Interviewer: A phenylalanine on a helix marks this site on the nitrogen-fixing NifU domain protein from Thermotogota. The binder is a nanobody, numbered sequentially along its chain.

Target: MTYSEKFKQLFMYPAHANQIDYTHTAEVVYPEHGDRVRIFVKLENFLIKDISFKAIGCPRVIAASEALCRLVNGKNINIALEINEEHIRQEMDFHDKEFKCIMAPVEALKKALSKLENE

Starting nanobody: EVQLVESGGGLVKPGGSLRLSCAASGFTISSYHMAWFRQAPGKEREFVSAIIAAGVLAYVDSVKGRFTISRDNAKNSLYLQMNSLRAEDTAVYYCAASDSSYYGTRYYMYWGQGTLVTVSS

The two are predicted to dock like this:
Amino acid sequence: MTYSEKFKQLFMYPAHANQIDYTHTAEVVYPEHGDRVRIFVKLENFLIKDISFKAIGCPRVIAASEALCRLVNGKNINIALEINEEHIRQEMDFHDKEFKCIMAPVEALKKALSKLENE
Amino acid sequence: EVQLVESGGGLVKPGGSLRLSCAASGFTISSYHMAWFRQAPGKEREFVSAIIAAGVLAYVDSVKGRFTISRDNAKNSLYLQMNSLRAEDTAVYYCAASDSSYYGTRYYMYWGQGTLVTVSS
């Protein structure tokens, strides 16, 4: 499988692949593929002050997680809740529509934002 | 001087297991993105697995569930546990490192000489 240089940079050199001091976190597991993504968010008022992820999975899931973090870091949660599949595909330069696992980090983020702060 | 030295390759029957080792010197592996690549005869070198950060492990689809990447910081060594081996896994396996302190755009900059894995009856 051949990935673009933009995609490879997201996968190989993610800037948000760490644990941070967070207020909200959630994990999504796709057992069929063995993919696992956890999102950490520091939410202050309505603003995502910091965001990061951990993951076990394919290059696509890792690149999608980094792409999501770049799209929503520093943004209001309303923008984060509106992130869709096309936003992720454009940011990661990945257009093969057979791979739905790229939405795992988006699902984890929305799950994290739906929780009470101390959950 | 930075060096990566792979070992543990060999001949194994389909369904068998091997554990590859990569001994690193000249740098501390916990500070680097560490990866395995492989190159089958007549093919381009391809990504196999990586430890990109403490909690980020990557695997190409064809090896997920069969291969496990790990490292031992005390021994400054990277490992690849390869289970349920198939003929298609036959390749020279290379250890690689990337300096994670360089934000954004770096390819893997250090490479070992490789260790041959042959999966055959």
């Amino acid at each position: 499988m051949t990935y673009s240089e933009k995609f490879k940079q997201l996968f190989m050199y993610p800037a948000h692949a760490n644990q941070i001091d967070y207020t909200h976190t959630a994990e999504v597991v796709y057992p069929e593929h063995g993919d696992r993504v956890r999102i950490f968010v520091k939410l202050e008022n309505f603003l995502i002050k910091d965001i990061s992820f951990k993951a076990i999975g394919c290059p696509r899931v890792i690149a999608a997680s980094e792409a999501l973090c770049r799209l929503v870091n520093g943004k209001n949660i309303n923008i984060a809740l509106e992130i869709n599949e096309e936003h992720i595909r454009q940011e990661m330069d990945f257009h093969d529509k057979e791979f739905k696992c790229i939405m795992a980090p988006v699902e984890a983020l929305k799950k994290a934002l739906s929780k009470l702060e101390n959950e | 001087e930075v060096q990566l030295v792979e070992s543990g390759g060999g001949l194994v029957k389909p369904g068998g297991s091997l554990r590859l080792s990569c001994a690193a010197s000249g740098f501390t592996i916990s500070s680097y993105h560490m990866a395995w690549f492989r190159q089958a005869p007549g093919k381009e070198r391809e990504f196999v697995s990586a430890i990109i950060a403490a909690g980020v492990l990557a695997y190409v689809d064809s090896v997920k569930g069969r291969f496990t990447i790990s490292r031992d910081n005390a021994k400054n060594s990277l490992y690849l546990q390869m289970n349920s081996l198939r003929a298609e896994d036959t390749a020279v396996y290379y250890c690689a490192a990337s300096d994670s302190s360089y934000y954004g755009t770096r390819y893997y900059m250090y490479w070992g000489q490789g260790t041959l894995v042959t999966v055959s009856s």

How do they meet?

Designer: Every structure and outcome here is computed, with no experimental test. That phenylalanine, target F11, touches binder F47, I52 and A58. The binder's CDR2 loop pairs backbone to backbone with a target strand at A55 and G57, while CDR3 reaches target E5, M12 and Y13.

Interviewer: Taking that as the incumbent, what do L57P and Y59G do?

Designer: They are predicted to be severely damaging. Both original residues hydrogen-bond to the target strand, and the candidate has no reliable placement. Proline lacks an amide hydrogen and glycine adds flexibility, so either could undo the pairing.

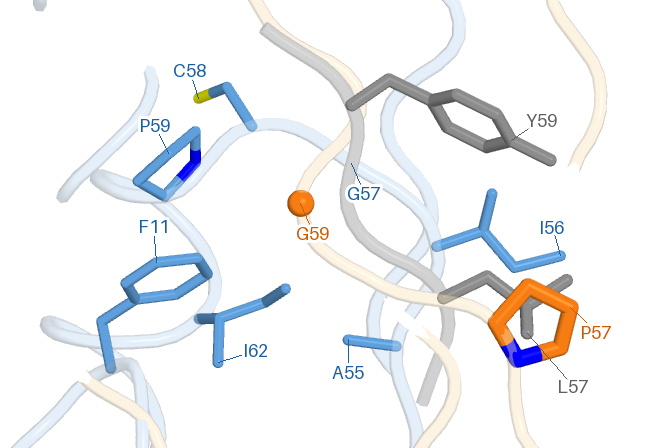
L57P and Y59G overlaid on the earlier pose near target A55, I56 and G57, with old side chains gray, new ones orange and target residues blue. In every panel, a dashed line is a polar contact in that particular model; the text counts only contacts that most of the models share.

Interviewer: And A53I, in CDR2?

Designer: It underperforms in silico. The alanine rests against target A17, whereas isoleucine leaves the docking uncertain, perhaps for lack of room.

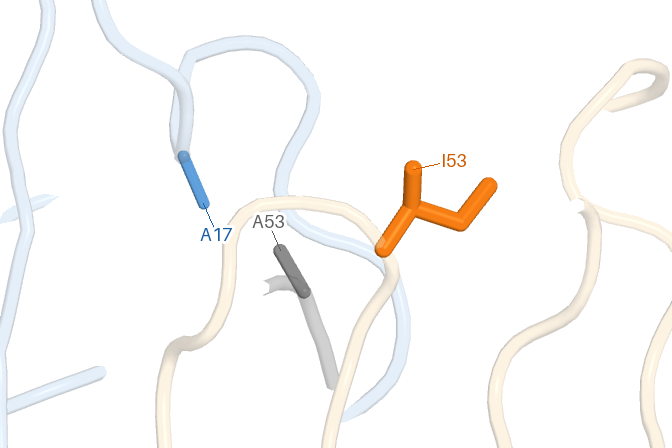
A53I beside target A17.

Interviewer: What about A58S?

Designer: That comes out behind in the prediction. The alanine's methyl meets target F11, and the serine version finds no convincing fit. A hydroxyl may suit that nonpolar contact poorly.

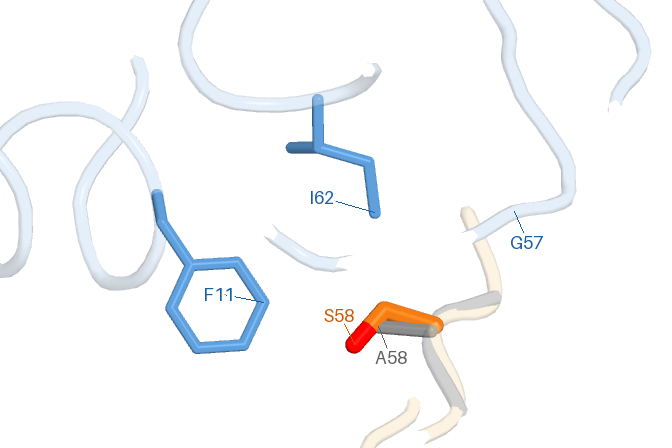
A58S on the earlier pose, near target F11, G57 and I62.

Interviewer: Suppose V56A comes with Y108L?

Designer: The candidate is far less likely to bind, by the model. Binder V56 lies against target F53 and I62, and binder Y108 against target M12. No dependable complex emerges, possibly because both replacements cover less hydrophobic surface.

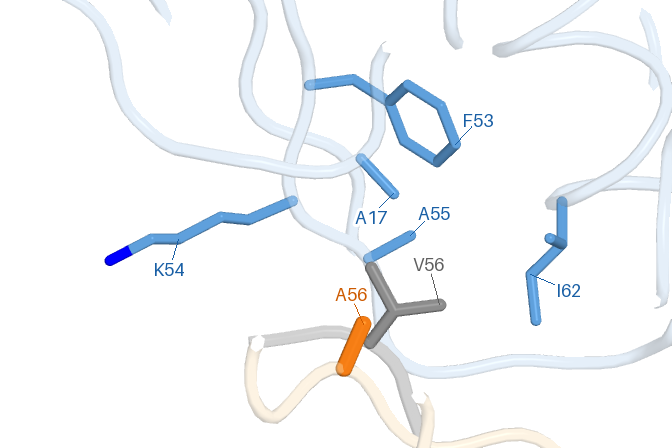
V56A on the earlier pose, near target F53 and I62.

Interviewer: How does I52L fare?

Designer: It falls far behind in the prediction. The isoleucine fits against target F11 and P14, but with leucine the pose is unresolved. The two are equal in size, which suggests shape matters.

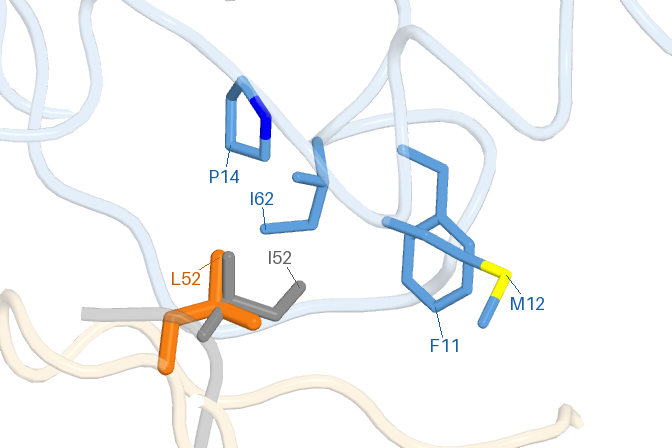
I52L among target F11, M12, P14 and I62.

Interviewer: In CDR3, what about D99S with Y102W?

Designer: The pair outperforms in silico and becomes the incumbent. Neither original residue has a steady contact, nor does the serine. The tryptophan hydrogen-bonds to the backbone of target F11 and lies against F11, M12 and I62, while binder I52 and A58 lose F11. The larger ring plausibly helps, though removing a negative charge may also count.

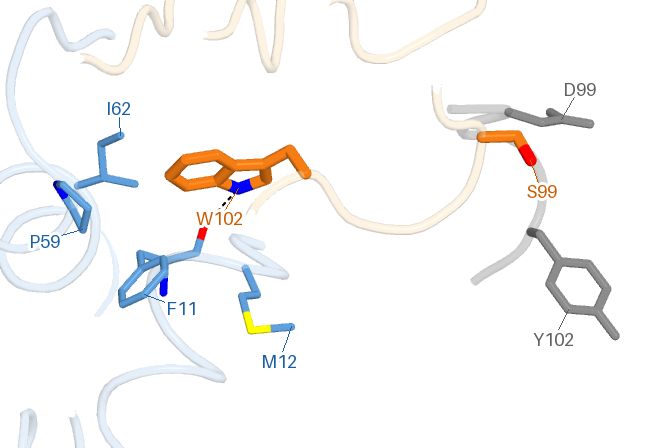
D99S and Y102W near target F11, M12 and I62, with the old binder overlaid on the new pose.

Interviewer: From there, V56I and W102F?

Designer: They underperform badly in silico. Both original residues touch target I62, and the candidate cannot be placed with confidence. Isoleucine may crowd the strand, and phenylalanine lacks the ring NH that can donate a hydrogen bond, but this pair cannot separate those effects.

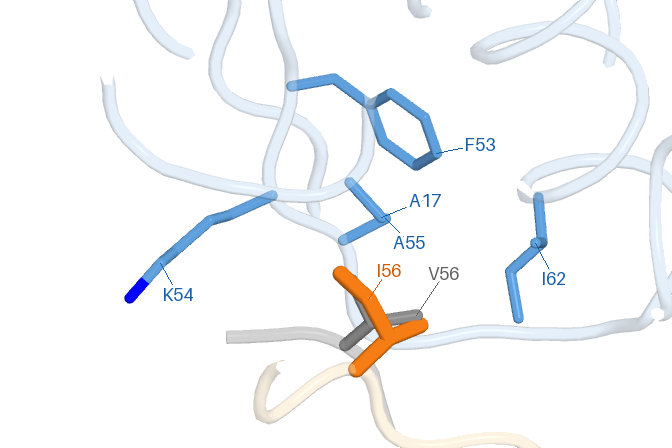
V56I near target F53, K54 and I62.

Interviewer: What of I52V with S101W?

Designer: The model makes binding much less likely. Binder I52 only grazes target I62, and binder S101 sits against target Y13. Tryptophan might be too bulky there, but without a trustworthy pose that is a guess.

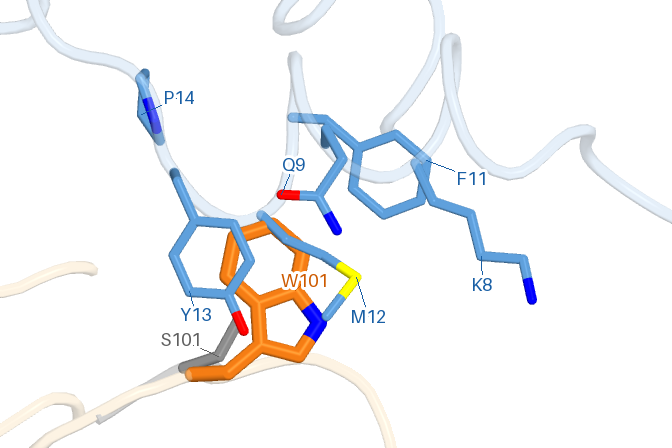
S101W on the earlier pose, near target M12 and Y13.

Interviewer: And S101A with Y103H?

Designer: They are predicted to be tolerated, with no real gain, so the incumbent stays. Position 101 lets go of target Y13, and position 103 trades target Y3 and F11 for a faint touch on M12. Binder I52 regains target F11 and P14, which may compensate.

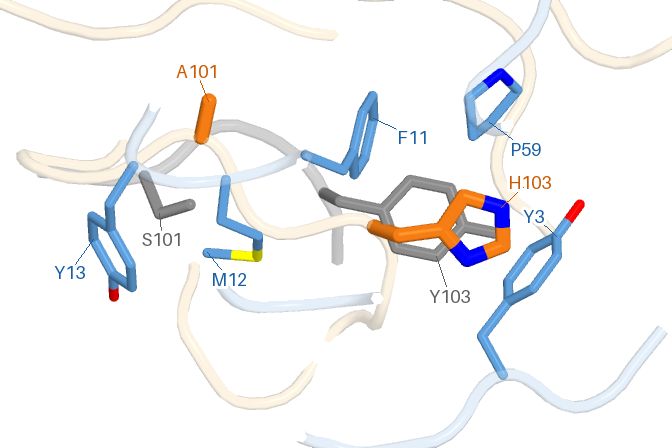
S101A and Y103H near target Y3, F11, M12 and Y13.

Interviewer: What does H33K do in the binder's CDR1?

Designer: It comes out ahead in the prediction and is carried forward. The histidine has no steady contact in the incumbent, whereas lysine lies along target M12 and Y13, probably using its long hydrocarbon stem. The pose also shifts, with target F11 leaving binder W102 for F47 and I52.

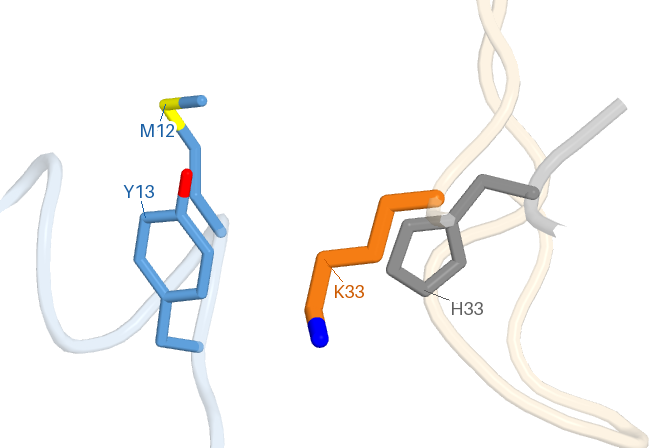
Binder H33K beside target M12 and Y13.

Interviewer: And L57K?

Designer: That is predicted to be highly damaging. Besides its backbone bonds, the leucine leans on target I56, and the lysine candidate has no settled position. Lysine can make the same backbone bonds, so the hydrophobic side chain probably matters too.

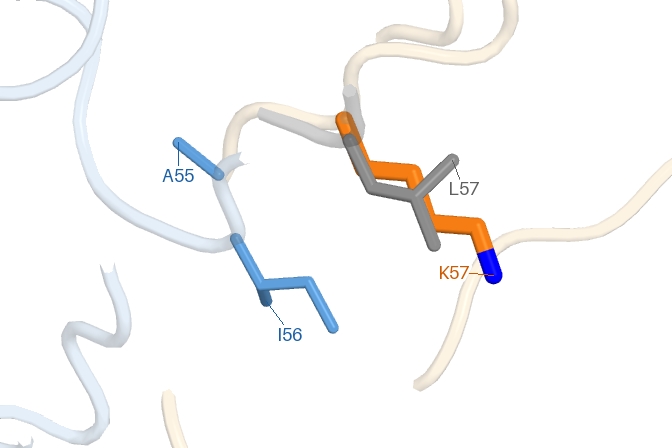
L57K beside target A55 and I56.

Interviewer: How about A53V plus A54L?

Designer: They come out far behind in the prediction. Binder A53 brushes target A17, and the backbone of binder A54 hydrogen-bonds to target K54. The new contacts are uncertain, but crowding would fit both this result and A53I.

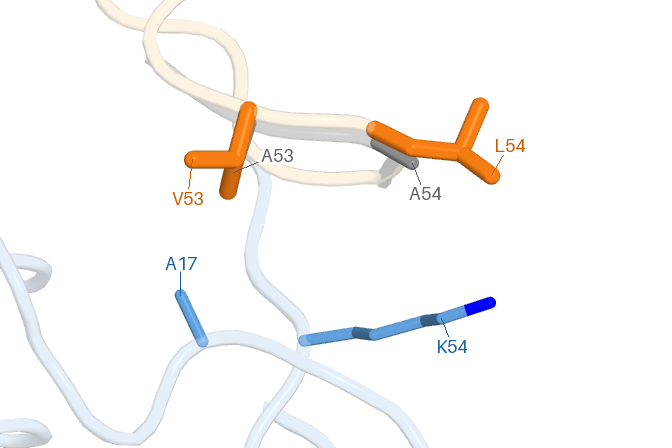
A53V and A54L near target A17 and K54.

Interviewer: What happens with S98A and T105S?

Designer: The candidate is more likely to bind, by the model, and takes over as incumbent. Position 98 loses its hydrogen bond to target Y13, and position 105 has no steady contact either way. Binder W102 gains target M12, and binder Y103 replaces F47 on target F11. These exchanges don't clearly explain the gain.

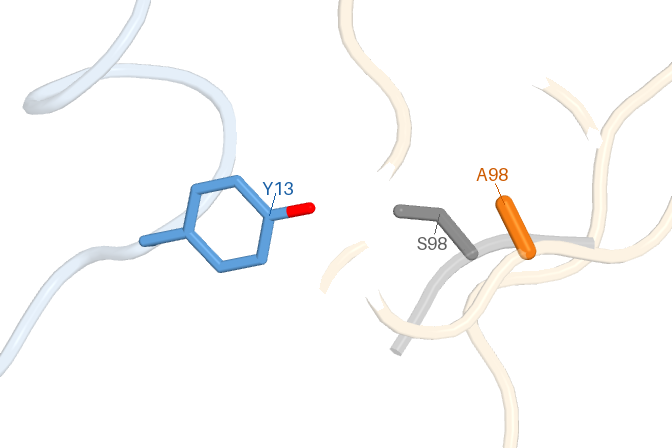
S98A beside target Y13.

Interviewer: Back in CDR2, G55Q with V56W?

Designer: That pair underperforms heavily in silico. The glycine pairs with the backbone of target A55, and the valine nestles among target F53, K54 and I62. No credible arrangement remains, perhaps because the added bulk pushes the strands apart.

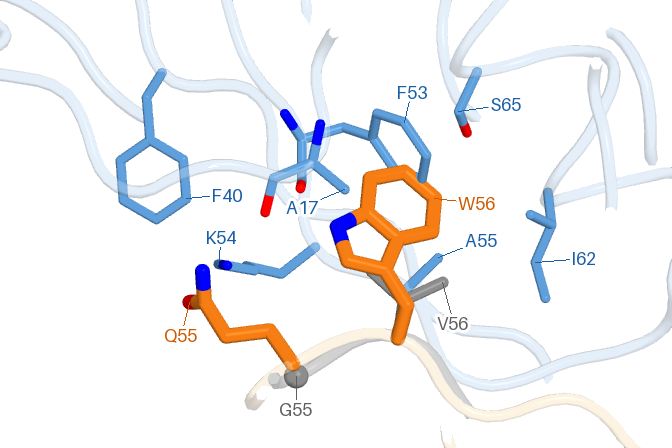
G55Q and V56W on the earlier pose, near target F53, A55 and I62.

Interviewer: What does I52L do on this incumbent?

Designer: It is predicted to be damaging, though less than before. Leucine keeps target F11 but swaps P14 for I62, and binder Y103 loses F11. Isoleucine's branching seems to fit better in both settings.

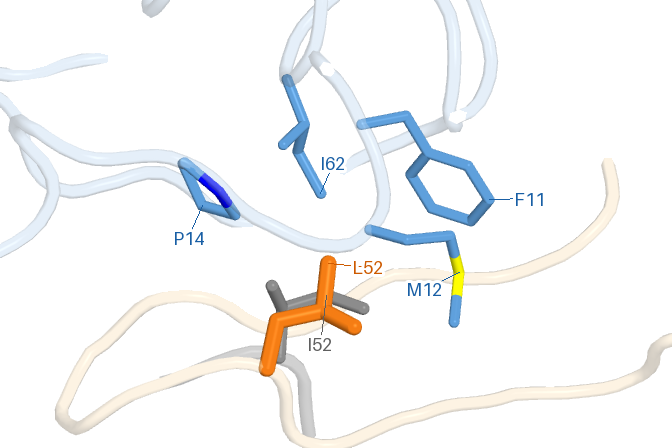
I52L near target F11, P14 and I62.

Interviewer: And Y59R with S99K?

Designer: They come out about level in the prediction and are not kept. Arginine retains the backbone bond to target G57 and gives up packing on I56, gaining a salt bridge to target D35 and a hydrogen bond to the backbone of target H33. Binder K64 loses its own bridge to D35, so the changes may cancel. Position 99 has no steady contact either way.

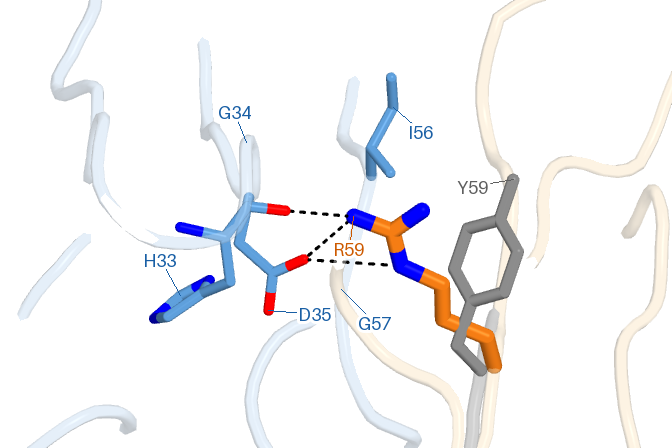
Y59R near target H33, D35, I56 and G57.

Interviewer: What about I52F and S101F?

Designer: Binding is far less likely, by the model. The isoleucine contacts target F11 and P14, and the serine's backbone bonds to target Y13. With two new rings the docking becomes unreliable, and either could be too large.

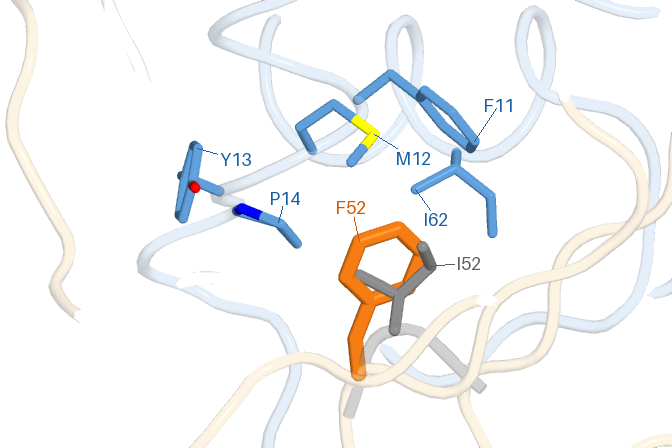
I52F near target F11, Y13 and P14.

Interviewer: And W102F alone?

Designer: It is predicted to be advantageous and is kept. Tryptophan touches target M12, whereas phenylalanine meets target Q9, and binder F47 returns to target F11. The smaller ring may let the nanobody settle better. This casts suspicion on V56I in the earlier pair, although the incumbent differs.

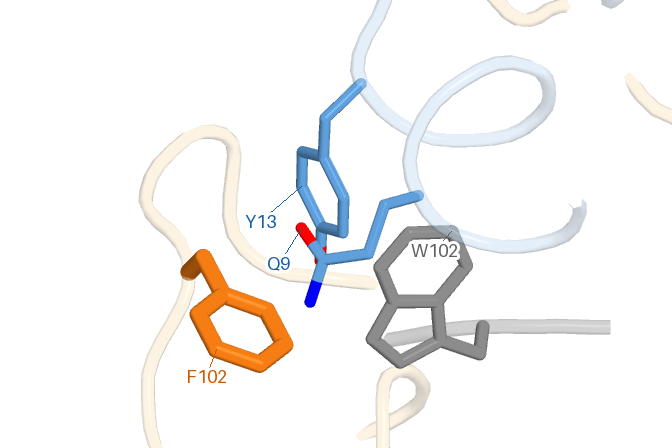
W102F near target Q9 and Y13, with the old binder overlaid on the new pose.

Interviewer: Which candidate is best overall?

Designer: This one, carrying H33K, S98A, D99S, Y102F and T105S. It far outperforms the start in silico, with a confidently modelled interface.

Its sequence: EVQLVESGGGLVKPGGSLRLSCAASGFTISSYKMAWFRQAPGKEREFVSAIIAAGVLAYVDSVKGRFTISRDNAKNSLYLQMNSLRAEDTAVYYCAAASSSFYGSRYYMYWGQGTLVTVSS

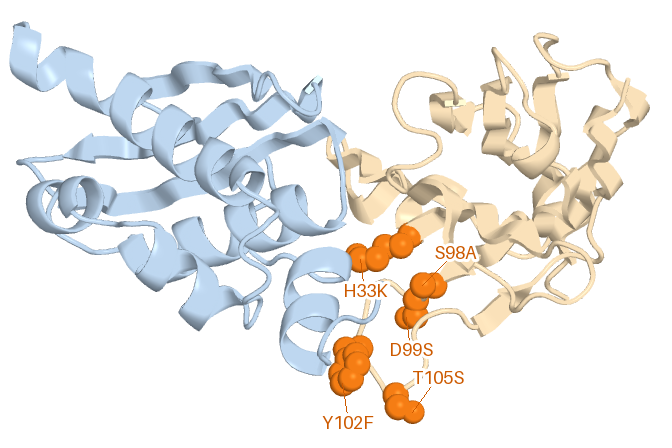
The whole final complex, target pale blue and binder pale orange, with side chains that differ from the start as orange spheres.

Interviewer: So what does this target want from a binder?

Designer: The predictions favor a CDR2 whose backbone at 55, 57 and 59 pairs with target A55 and G57. They prefer small residues at binder positions 53 to 55 and closely fitted hydrophobic ones nearby: I52 and A58 on target F11, V56 on target F53 and I62, and L57 on target I56.

Around target M12 and Y13, they favor binder K33 alongside Y107 and Y108, with phenylalanine at 102 reaching target Q9. Binder D61 and K64 supply salt bridges to target R60 and D35, though neither is varied here.

They disfavor proline or lysine at binder position 57, serine at 58 and leucine at 52. Added bulk from 52 to 56 also looks risky, although most of that evidence comes from paired mutations.